A phenylalanine sits on one strand of our target, the reductase C-terminal domain-containing protein from Sphingopyxis, in a site that also includes leucines, valines and a glutamate. What should a nanobody offer such a surface? All structures and binding outcomes here are computed from models, not measured.

Target sequence: MLNGANANARTAMAGISSGANELSLRGDPATGAFSVFCFRDRRLLAVESVNRPQDQRAARKLILTQGLTPDQARDEDADLRAITAVRQECIGA

Starting nanobody: QVQLQESGGGLVQAGGSLRLSCAASGTLPKLNLMGWYRQAPGKERELVASIFNGGSTKYADSVKGRFTISRDNAKNTVYLQMNSLKPEDTAVYYCAVLQIDSLGGLKYYQYWGQGTQVTVSS

The two are predicted to dock like this:
């Protein structure tokens, strides 16, 4: 069983995580692909990702629209892009 | 470097309970995630439960309502209370720690315990 750093991981951040008081894990660190969704009082502040570009593609819109809950963030069956598409259409209409 | 020591595994009849413990040696950074994985013979290792140092938890669907993860941050120890055990819970259970370091770019470090056998007889 290997221990140590994963230096070649693709990493990305959206938002600023200072002030977060609730974290949700999406994905599985054992696979090397996961995101940490950072909330304050259930409002999404930031998304920090390792090898999950799909989470980052949705992250900015999710932060702007604030429709994502901590439960949805940790639920890998929830389609983050569908959530952003519905929220963006509602805002625009 | 972090070393992990699991304990609490064993043989139990279906419907029974076990409590696993895992103590981490050394200092853990501000952002860390402790958890339990399991691997049955011929199967891939799967996440059972995880808990951030701030208390947020995640569970596999197959264990929700039966297993509870908790941690004592002062002792850097994570616990898994396993109730209503079923034969399909039989596996080697591994403690894991994920450390996240954002200095100079996002990096992560993952450490694994040696594993503890849980066997649930019918």
């Amino acid at each position: 069983m290997l221990n140590g750093a994963n230096a070649n991981a693709r990493t990305a951040m959206a938002g600023i995580s200072s002030g977060a008081n609730e974290l949700s894990l999406r994905g599985d660190p054992a696979t090397g692909a996961f995101s940490v969704f950072c909330f304050r009082d259930r409002r999404l502040l930031a998304v920090e990702s390792v090898n999950r570009p799909q989470d980052q593609r949705a992250a900015r819109k999710l932060i702007l629209t604030q429709g994502l809950t901590p439960d949805q963030a940790r639920d890998e069956d929830a389609d983050l892009r569908a959530i952003t598409a519905v929220r963006q259409e509602c805002i625009g209409a | 470097q972090v070393q992990l020591q699991e304990s609490g595994g064993g043989l139990v009849q279906a419907g029974g309970s076990l409590r696993l413990s895992c103590a981490a040696s050394g200092t853990l950074p501000k952002l860390n995630l402790m958890g339990w994985y399991r691997q049955a013979p011929g199967k891939e290792r799967e996440l059972v439960a995880s808990i951030f140092n701030g208390g947020s938890t995640k569970y596999a669907d197959s264990v929700k309502g039966r297993f509870t993860i908790s941690r004592d941050n002062a002792k850097n120890t994570v616990y898994l209370q396993m109730n209503s055990l079923k034969p399909e819970d039989t596996a080697v259970y591994y403690c894991a720690v994920l450390q996240i370091d954002s200095l100079g770019g996002l990096k992560y470090y993952q450490y694994w315990g040696q594993g503890t056998q849980v066997t649930v007889s019918s």

Numbering runs sequentially along each chain, not by an antibody scheme. Each mutant is built on the best design so far, the parent sequence, and compared with it. The starting nanobody has no reliably modelled binding position.

## Valine at 56

Does changing the binder's serine 56 to valine, in CDR2, weaken the interaction? No, the predicted interaction is essentially unaffected. Neither version settles convincingly on the target, so there are no contacts to compare. The parent sequence stays.

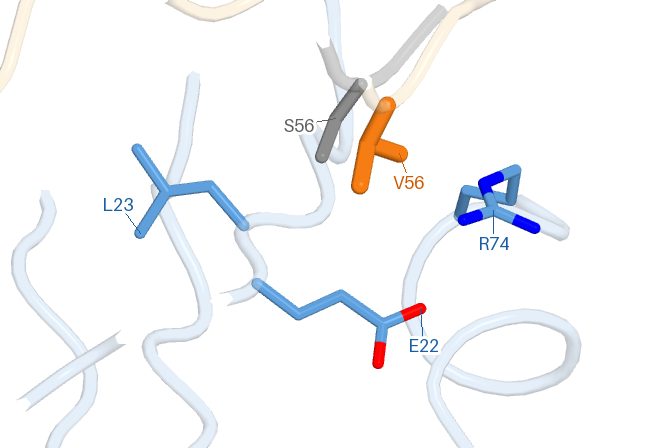
Serine 56 to valine near target Glu22, Leu23 and Arg74, with the old side chain gray, the new one orange and target residues blue. These views use one predicted model apiece and draw its polar contacts as dashes; a bond that most other predictions lack is treated as absent in the text.

## Arginine at 104

What does glycine 104 to arginine, in CDR3, do to binding? It enhances predicted binding. The nanobody now takes up a definite position, with the arginine grazing the target's Met13 and Glu48. Attraction to the glutamate may help, as may a less flexible loop, but such light contact explains little. This mutant becomes the parent sequence.

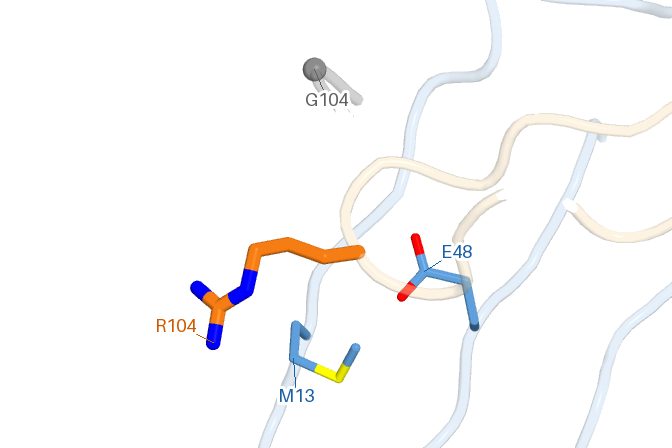
Glycine 104 to arginine near target Met13 and Glu48, with the old binder overlaid on the new pose.

## Positions 50 and 103

Which direction does binding move with serine 50 to proline in CDR2 and leucine 103 to aspartate in CDR3? Downward, in the prediction. Proline rests more firmly against the target's Leu25, but aspartate gives up the leucine's contacts with target Ser17 and Val36. The binder's Lys58 also loses its hydrogen bond to the target's Gly27 backbone. A charge plausibly suits the surface at Val36 poorly, though either change could be responsible. We keep neither.

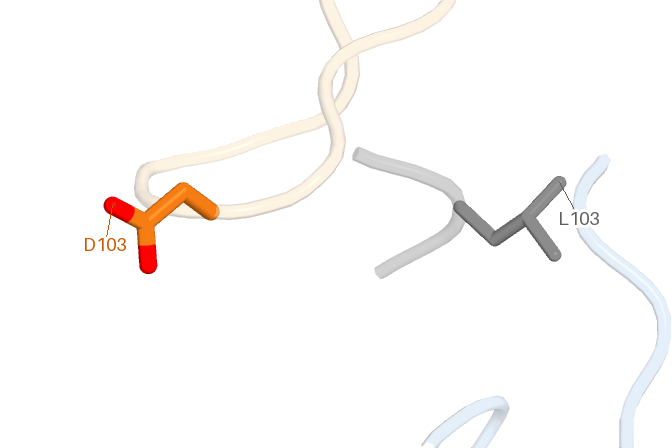
Leucine 103 to aspartate, with the old binder overlaid on the new pose and no target residue near enough to draw.

## Tyrosine at 56

Serine 56 to tyrosine: good idea or bad idea for binding? Bad idea; predicted binding drops. Serine hydrogen-bonds to the backbone of the target's Leu23, and tyrosine trades that bond for contact with target Arg74. The nanobody shifts, and its Thr57 loses a backbone hydrogen bond to that arginine. The ring apparently does not repay those losses, so serine stays.

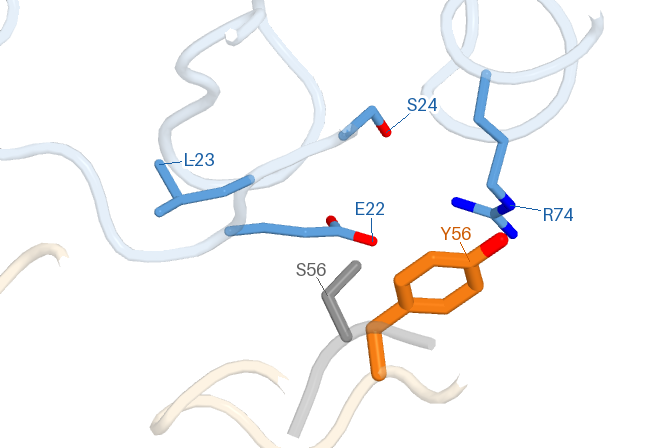
Serine 56 to tyrosine beside target Glu22, Leu23, Ser24 and Arg74.

## Valine at 98

Would leucine 98 to valine, in CDR3, hurt the binder's grip? Yes, it is expected to weaken binding. Leucine lies against both Pro29 and Phe34 of the target, while valine keeps only the proline. Valine is just as nonpolar in character but a carbon shorter, so reach seems to be the problem. We retain leucine.

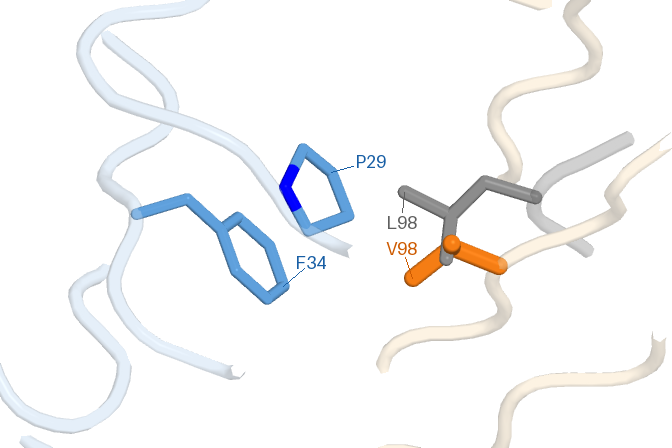
Leucine 98 to valine beside target Pro29 and Phe34.

## Valine at 52

Does phenylalanine 52 to valine, in CDR2, weaken the interaction? Yes, the predicted interaction weakens greatly. The ring covers the target's Leu23, Ser24, Leu25 and Val36, and without it the model finds no dependable placement. A small branched side chain probably cannot cover that largely nonpolar patch. Phenylalanine stays.

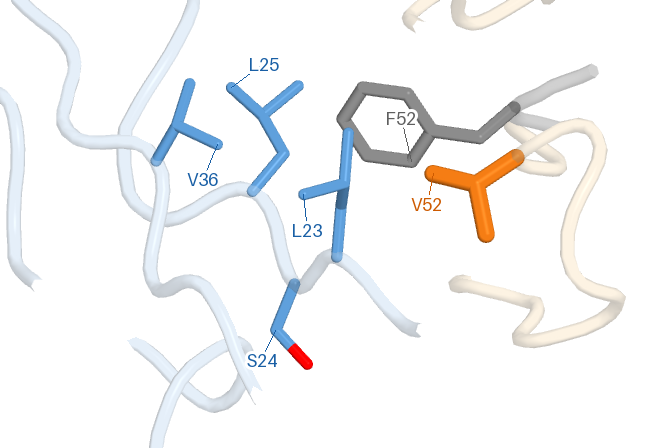
Phenylalanine 52 to valine beside target Leu23, Ser24, Leu25 and Val36.

## Positions 99, 107, 108 and 110

What do glutamine 99 to asparagine, lysine 107 to proline, tyrosine 108 to proline and glutamine 110 to leucine, all in CDR3, do to binding? They impair predicted binding. The binder's Pro108 still meets target Phe34 and Val50 but swaps Asn6 for Glu48, while its Leu110 adds target Ala30 to Pro29. Position 99 has no lasting contact, and Pro107 only brushes target Thr11. The nanobody shifts, costing its Thr57 and Lys58 their hydrogen bonds to the target. Adjacent prolines may distort the loop, but no change is isolated, and the set is dropped.

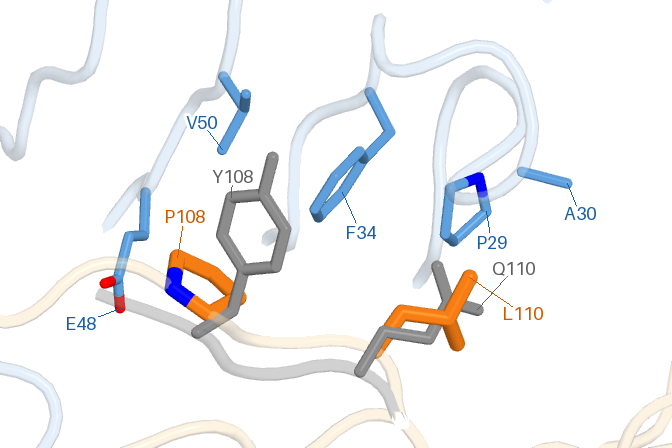
Tyrosine 108 to proline and glutamine 110 to leucine near target Pro29, Ala30, Phe34, Glu48 and Val50, with the old binder overlaid on the new pose.

## Histidine at 110

Which direction does binding move with glutamine 110 to histidine? Sharply downward, by prediction. Glutamine lies against the target's Pro29, whereas the mutant cannot be placed reliably. A stiff polar ring may fit poorly there, though the contacts do not explain so large a fall. The parent sequence stands.

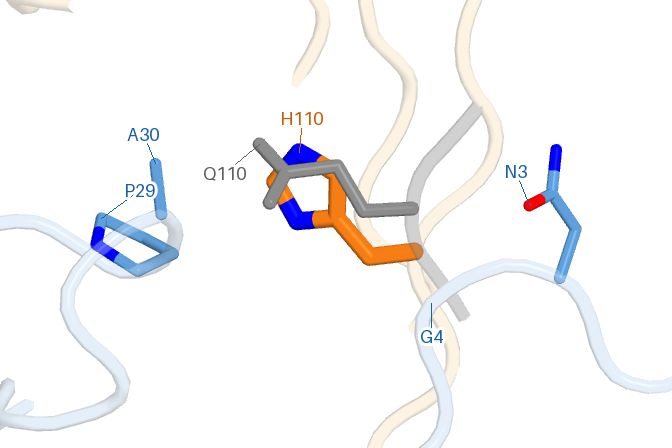
Glutamine 110 to histidine near target Asn3, Gly4, Pro29 and Ala30.

## Positions 52, 56, 105 and 111

Phenylalanine 52 to arginine, serine 56 to arginine, glycine 105 to serine and tyrosine 111 to asparagine: good idea or bad? Bad idea; computed binding drops steeply, and no clear complex forms. In the parent sequence, Phe52 and Ser56 engage the target's Leu23 strand, Gly105 skims target Thr11 and Glu48, and Tyr111 meets target Asn3. Losing Phe52 is a reasonable suspect, given the valine result, but the others may contribute. None is kept.

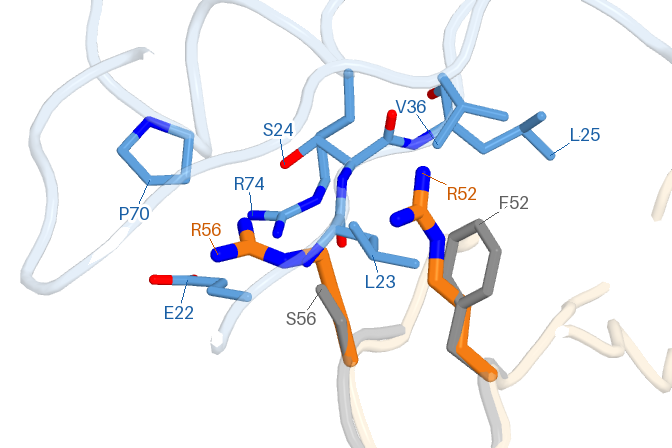
Arginines at 52 and 56 near target Glu22, Leu23, Ser24, Leu25, Val36, Pro70 and Arg74, with the mutant overlaid on the earlier design's pose.

## Glutamine at 33

Would leucine 33 to glutamine, in CDR1, hurt the binder's grip? Yes, predicted binding would be far weaker. This leucine touches the target's Leu25, and with glutamine the binding position becomes uncertain. A polar amide is probably a poor partner for that hydrocarbon side chain, so leucine remains.

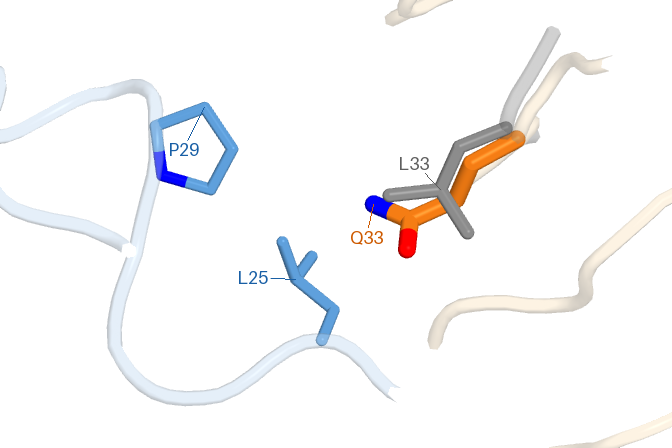
Leucine 33 to glutamine near target Leu25 and Pro29.

## Positions 56 and 109

Do serine 56 to tryptophan and tyrosine 109 to lysine weaken the interaction? No, the predicted interaction tightens. Tryptophan keeps the hydrogen bond to the target's Leu23 backbone and spreads over Ser24, Leu25 and Arg74, taking over ground from the binder's Leu33 and Phe52. Lysine only skims target Gly4 and Ala5, where tyrosine leaned on Leu2 and Ala5. The binder's Leu103 also gains a backbone hydrogen bond to target Ser17.

Tyrosine at 56 lost the Leu23 bond, so combining that bond with a broad ring may be what matters, although the two changes are not separated. Both enter the parent sequence.

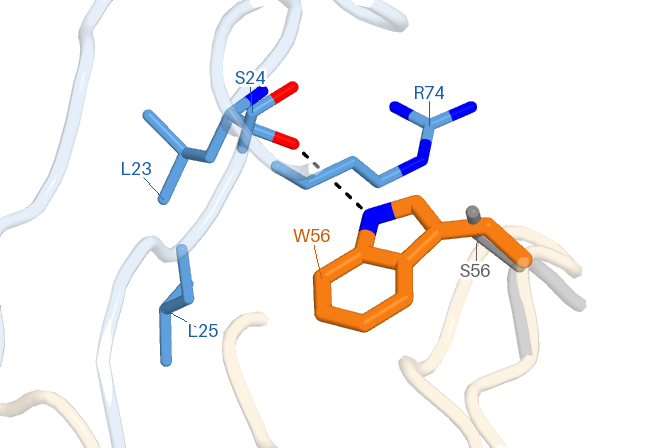
Serine 56 to tryptophan beside target Leu23, Ser24, Leu25 and Arg74, with the old binder overlaid on the new pose.

## Positions 52, 105, 108 and 109

What do phenylalanine 52 to isoleucine, glycine 105 to lysine, tyrosine 108 to phenylalanine and lysine 109 to glycine do to binding? They severely impair predicted binding, leaving no trustworthy complex. In the parent sequence, Phe52 touches target Leu23, Gly105 makes a backbone hydrogen bond to target Glu48, and Tyr108 meets target Asn6, Phe34 and Val50. With so much disturbed, we cannot single out a cause. All are discarded.

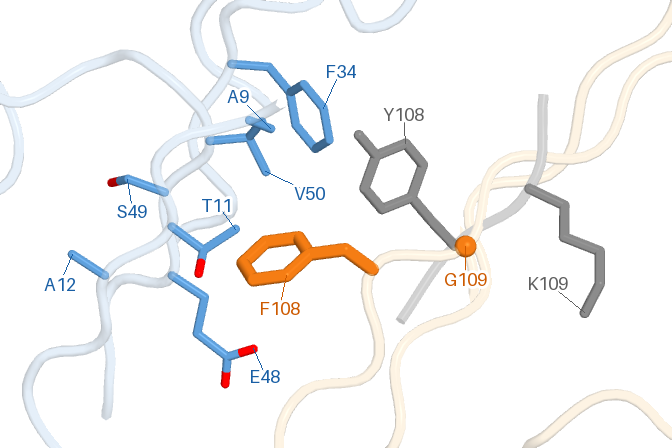
Tyrosine 108 to phenylalanine and lysine 109 to glycine near target Ala9, Thr11, Ala12, Phe34, Glu48, Ser49 and Val50.

## Aspartate at 105

Which direction does binding move with glycine 105 to aspartate? Far downward, in the model. Glycine's backbone hydrogen-bonds to the target's Glu48, while the mutant finds no settled position. Aspartate would put one negative charge beside another, and any side chain may crowd this spot, which would also fit the earlier mutants carrying serine or lysine here. Glycine stays.

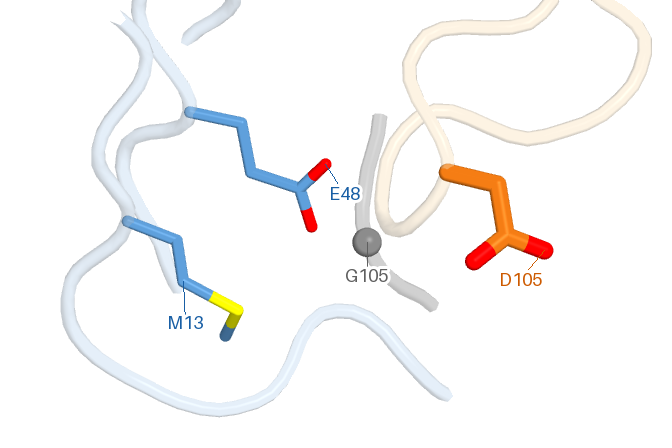
Glycine 105 to aspartate near target Met13 and Glu48.

## Positions 56 and 103

Tryptophan 56 to glutamine with leucine 103 to lysine: good idea or bad? Bad idea; predicted binding falls heavily, and the placement becomes unreliable. The pair removes the ring covering target Ser24, Leu25 and Arg74, along with the leucine touching target Leu23 and Cys38. Polar replacements likely suit these patches poorly, but we cannot divide the blame. Neither is carried forward.

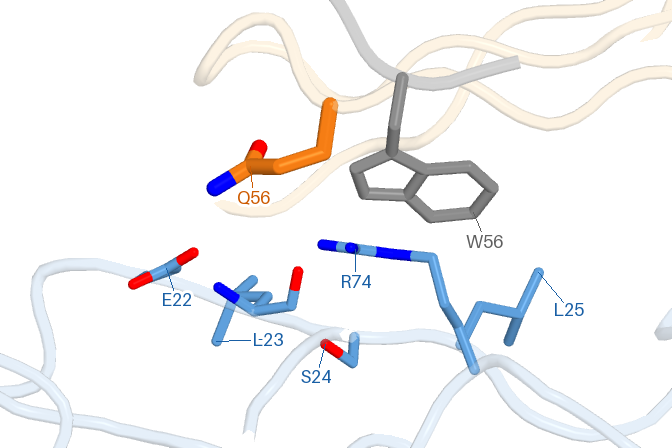
Tryptophan 56 to glutamine beside target Glu22, Leu23, Ser24, Leu25 and Arg74.

## Tyrosine at 31

Would leucine 31 to tyrosine, in CDR1, hurt the binder's grip? Yes, it is predicted to weaken binding. Tyrosine keeps contact with target Leu23 and adds a hydrogen bond to the target's Asn21 backbone. However, the binder's Leu103 loses target Leu23 and Cys38, and its bond to Ser17 passes to the binder's Ser102. The larger ring may displace a useful neighbour, so we pass it over.

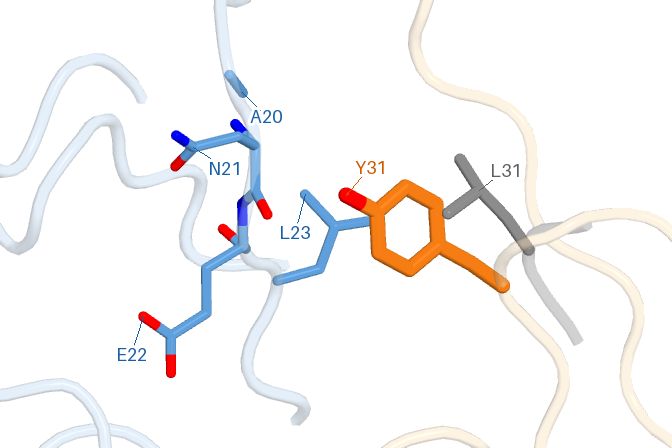
Leucine 31 to tyrosine near target Ala20, Asn21, Glu22 and Leu23.

## Isoleucine at 108

Does tyrosine 108 to isoleucine weaken the interaction? Yes, the modelled interaction is much weaker. Tyrosine lies against the target's Asn6, Phe34 and Val50, and the isoleucine mutant has no well-defined position. Being nonpolar is apparently not enough; the ring's shape, its hydroxyl or both may matter. Tyrosine remains.

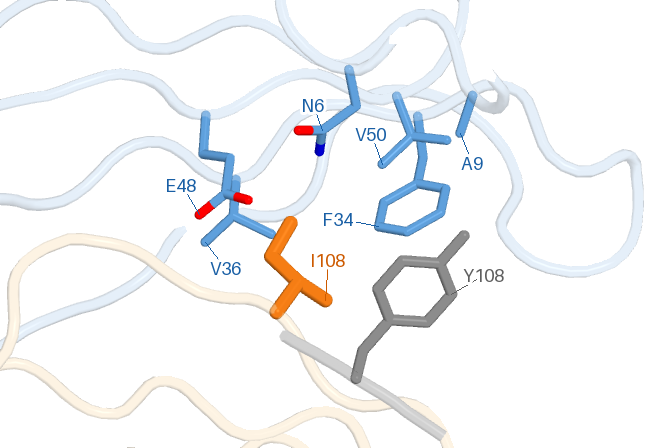
Tyrosine 108 to isoleucine near target Asn6, Ala9, Phe34, Val36, Glu48 and Val50.

## Positions 31, 99, 101 and 110

What do leucine 31 to valine, glutamine 99 to asparagine, aspartate 101 to phenylalanine and glutamine 110 to leucine do to binding? They enhance predicted binding. Valine still touches target Leu23, and the binder's Leu103 gains target Val36. Leucine at 110 keeps target Pro29 but loses a backbone hydrogen bond to Gly4. Positions 99 and 101 make no persistent contact before or after.

The contacts only partly explain the gain, and the same changes at 99 and 110 appeared earlier in a weaker mutant, so none earns individual credit. All four join the parent sequence.

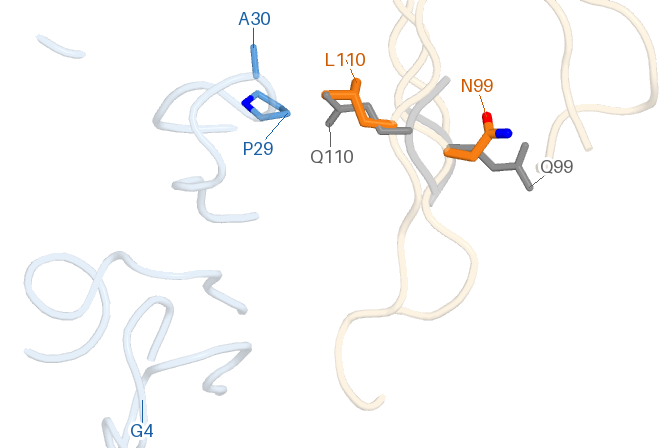
Glutamine 110 to leucine and glutamine 99 to asparagine, with target Gly4, Pro29 and Ala30.

## Positions 98 and 106

Which direction does binding move with leucine 98 to phenylalanine and leucine 106 to glutamine? Steeply downward, by prediction. Phenylalanine keeps target Pro29 and Phe34 and adds Leu25. Glutamine, though, leaves target Phe34, Val36 and Glu48 to hydrogen-bond with Thr11, and the binder's backbone bonds from 105 and 106 to Glu48 disappear. Losing the nonpolar anchor at 106 is the likelier cause, though it is not tested alone. We keep both leucines.

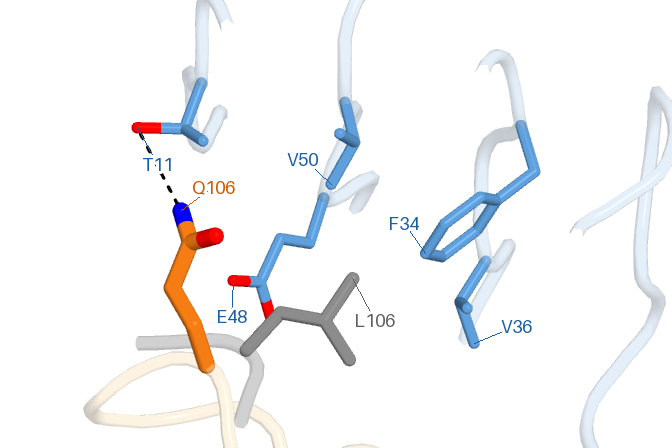
Leucine 106 to glutamine near target Thr11, Phe34, Val36, Glu48 and Val50.

## What does this target want?

The best design overall carries Val31, Trp56, Asn99, Phe101, Arg104, Lys109 and Leu110. Its predicted binding is far better than the starting nanobody's, and its interface is confidently modelled.

Final sequence: QVQLQESGGGLVQAGGSLRLSCAASGTLPKVNLMGWYRQAPGKERELVASIFNGGWTKYADSVKGRFTISRDNAKNTVYLQMNSLKPEDTAVYYCAVLNIFSLRGLKYKLYWGQGTQVTVSS

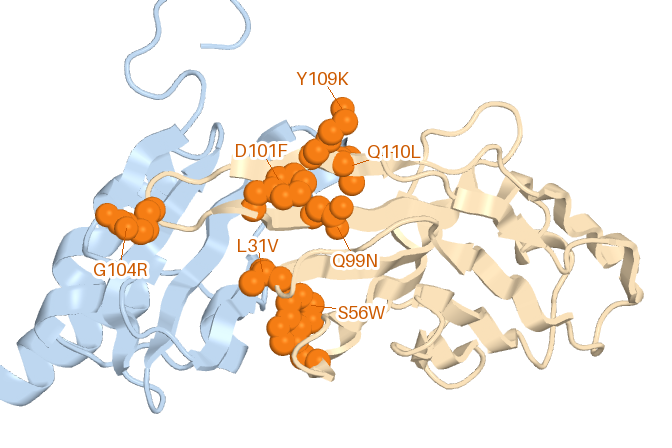
The final complex, with the target pale blue, the binder pale orange and side chains that differ from the start as orange spheres.

The predictions favor nonpolar coverage of the target's strands, secured by backbone hydrogen bonds. Around target Phe34 and Val36, that means binder leucines at 98, 103 and 106, and tyrosine at 108. Along target Leu23 to Leu25, it means a modest aliphatic residue at 31, phenylalanine at 52 and tryptophan at 56, with Leu33 retained. Glycine at 105 lets the binder's backbone bond to target Glu48, and arginine is preferred to glycine at 104 despite its slight contact. The binder's Tyr37, Leu110 and Trp112 cover target Asp28 to Ala30, while its Lys58 bonds to the target's Arg74 backbone.

The predictions disfavor shrinking the side chains at 52, 98 or 108, placing tyrosine at 31 or 56, and putting histidine at 110 or aspartate at 105. Mutants with polar or charged residues at 33, 103 or 106 also fare worse, even when they gain a hydrogen bond.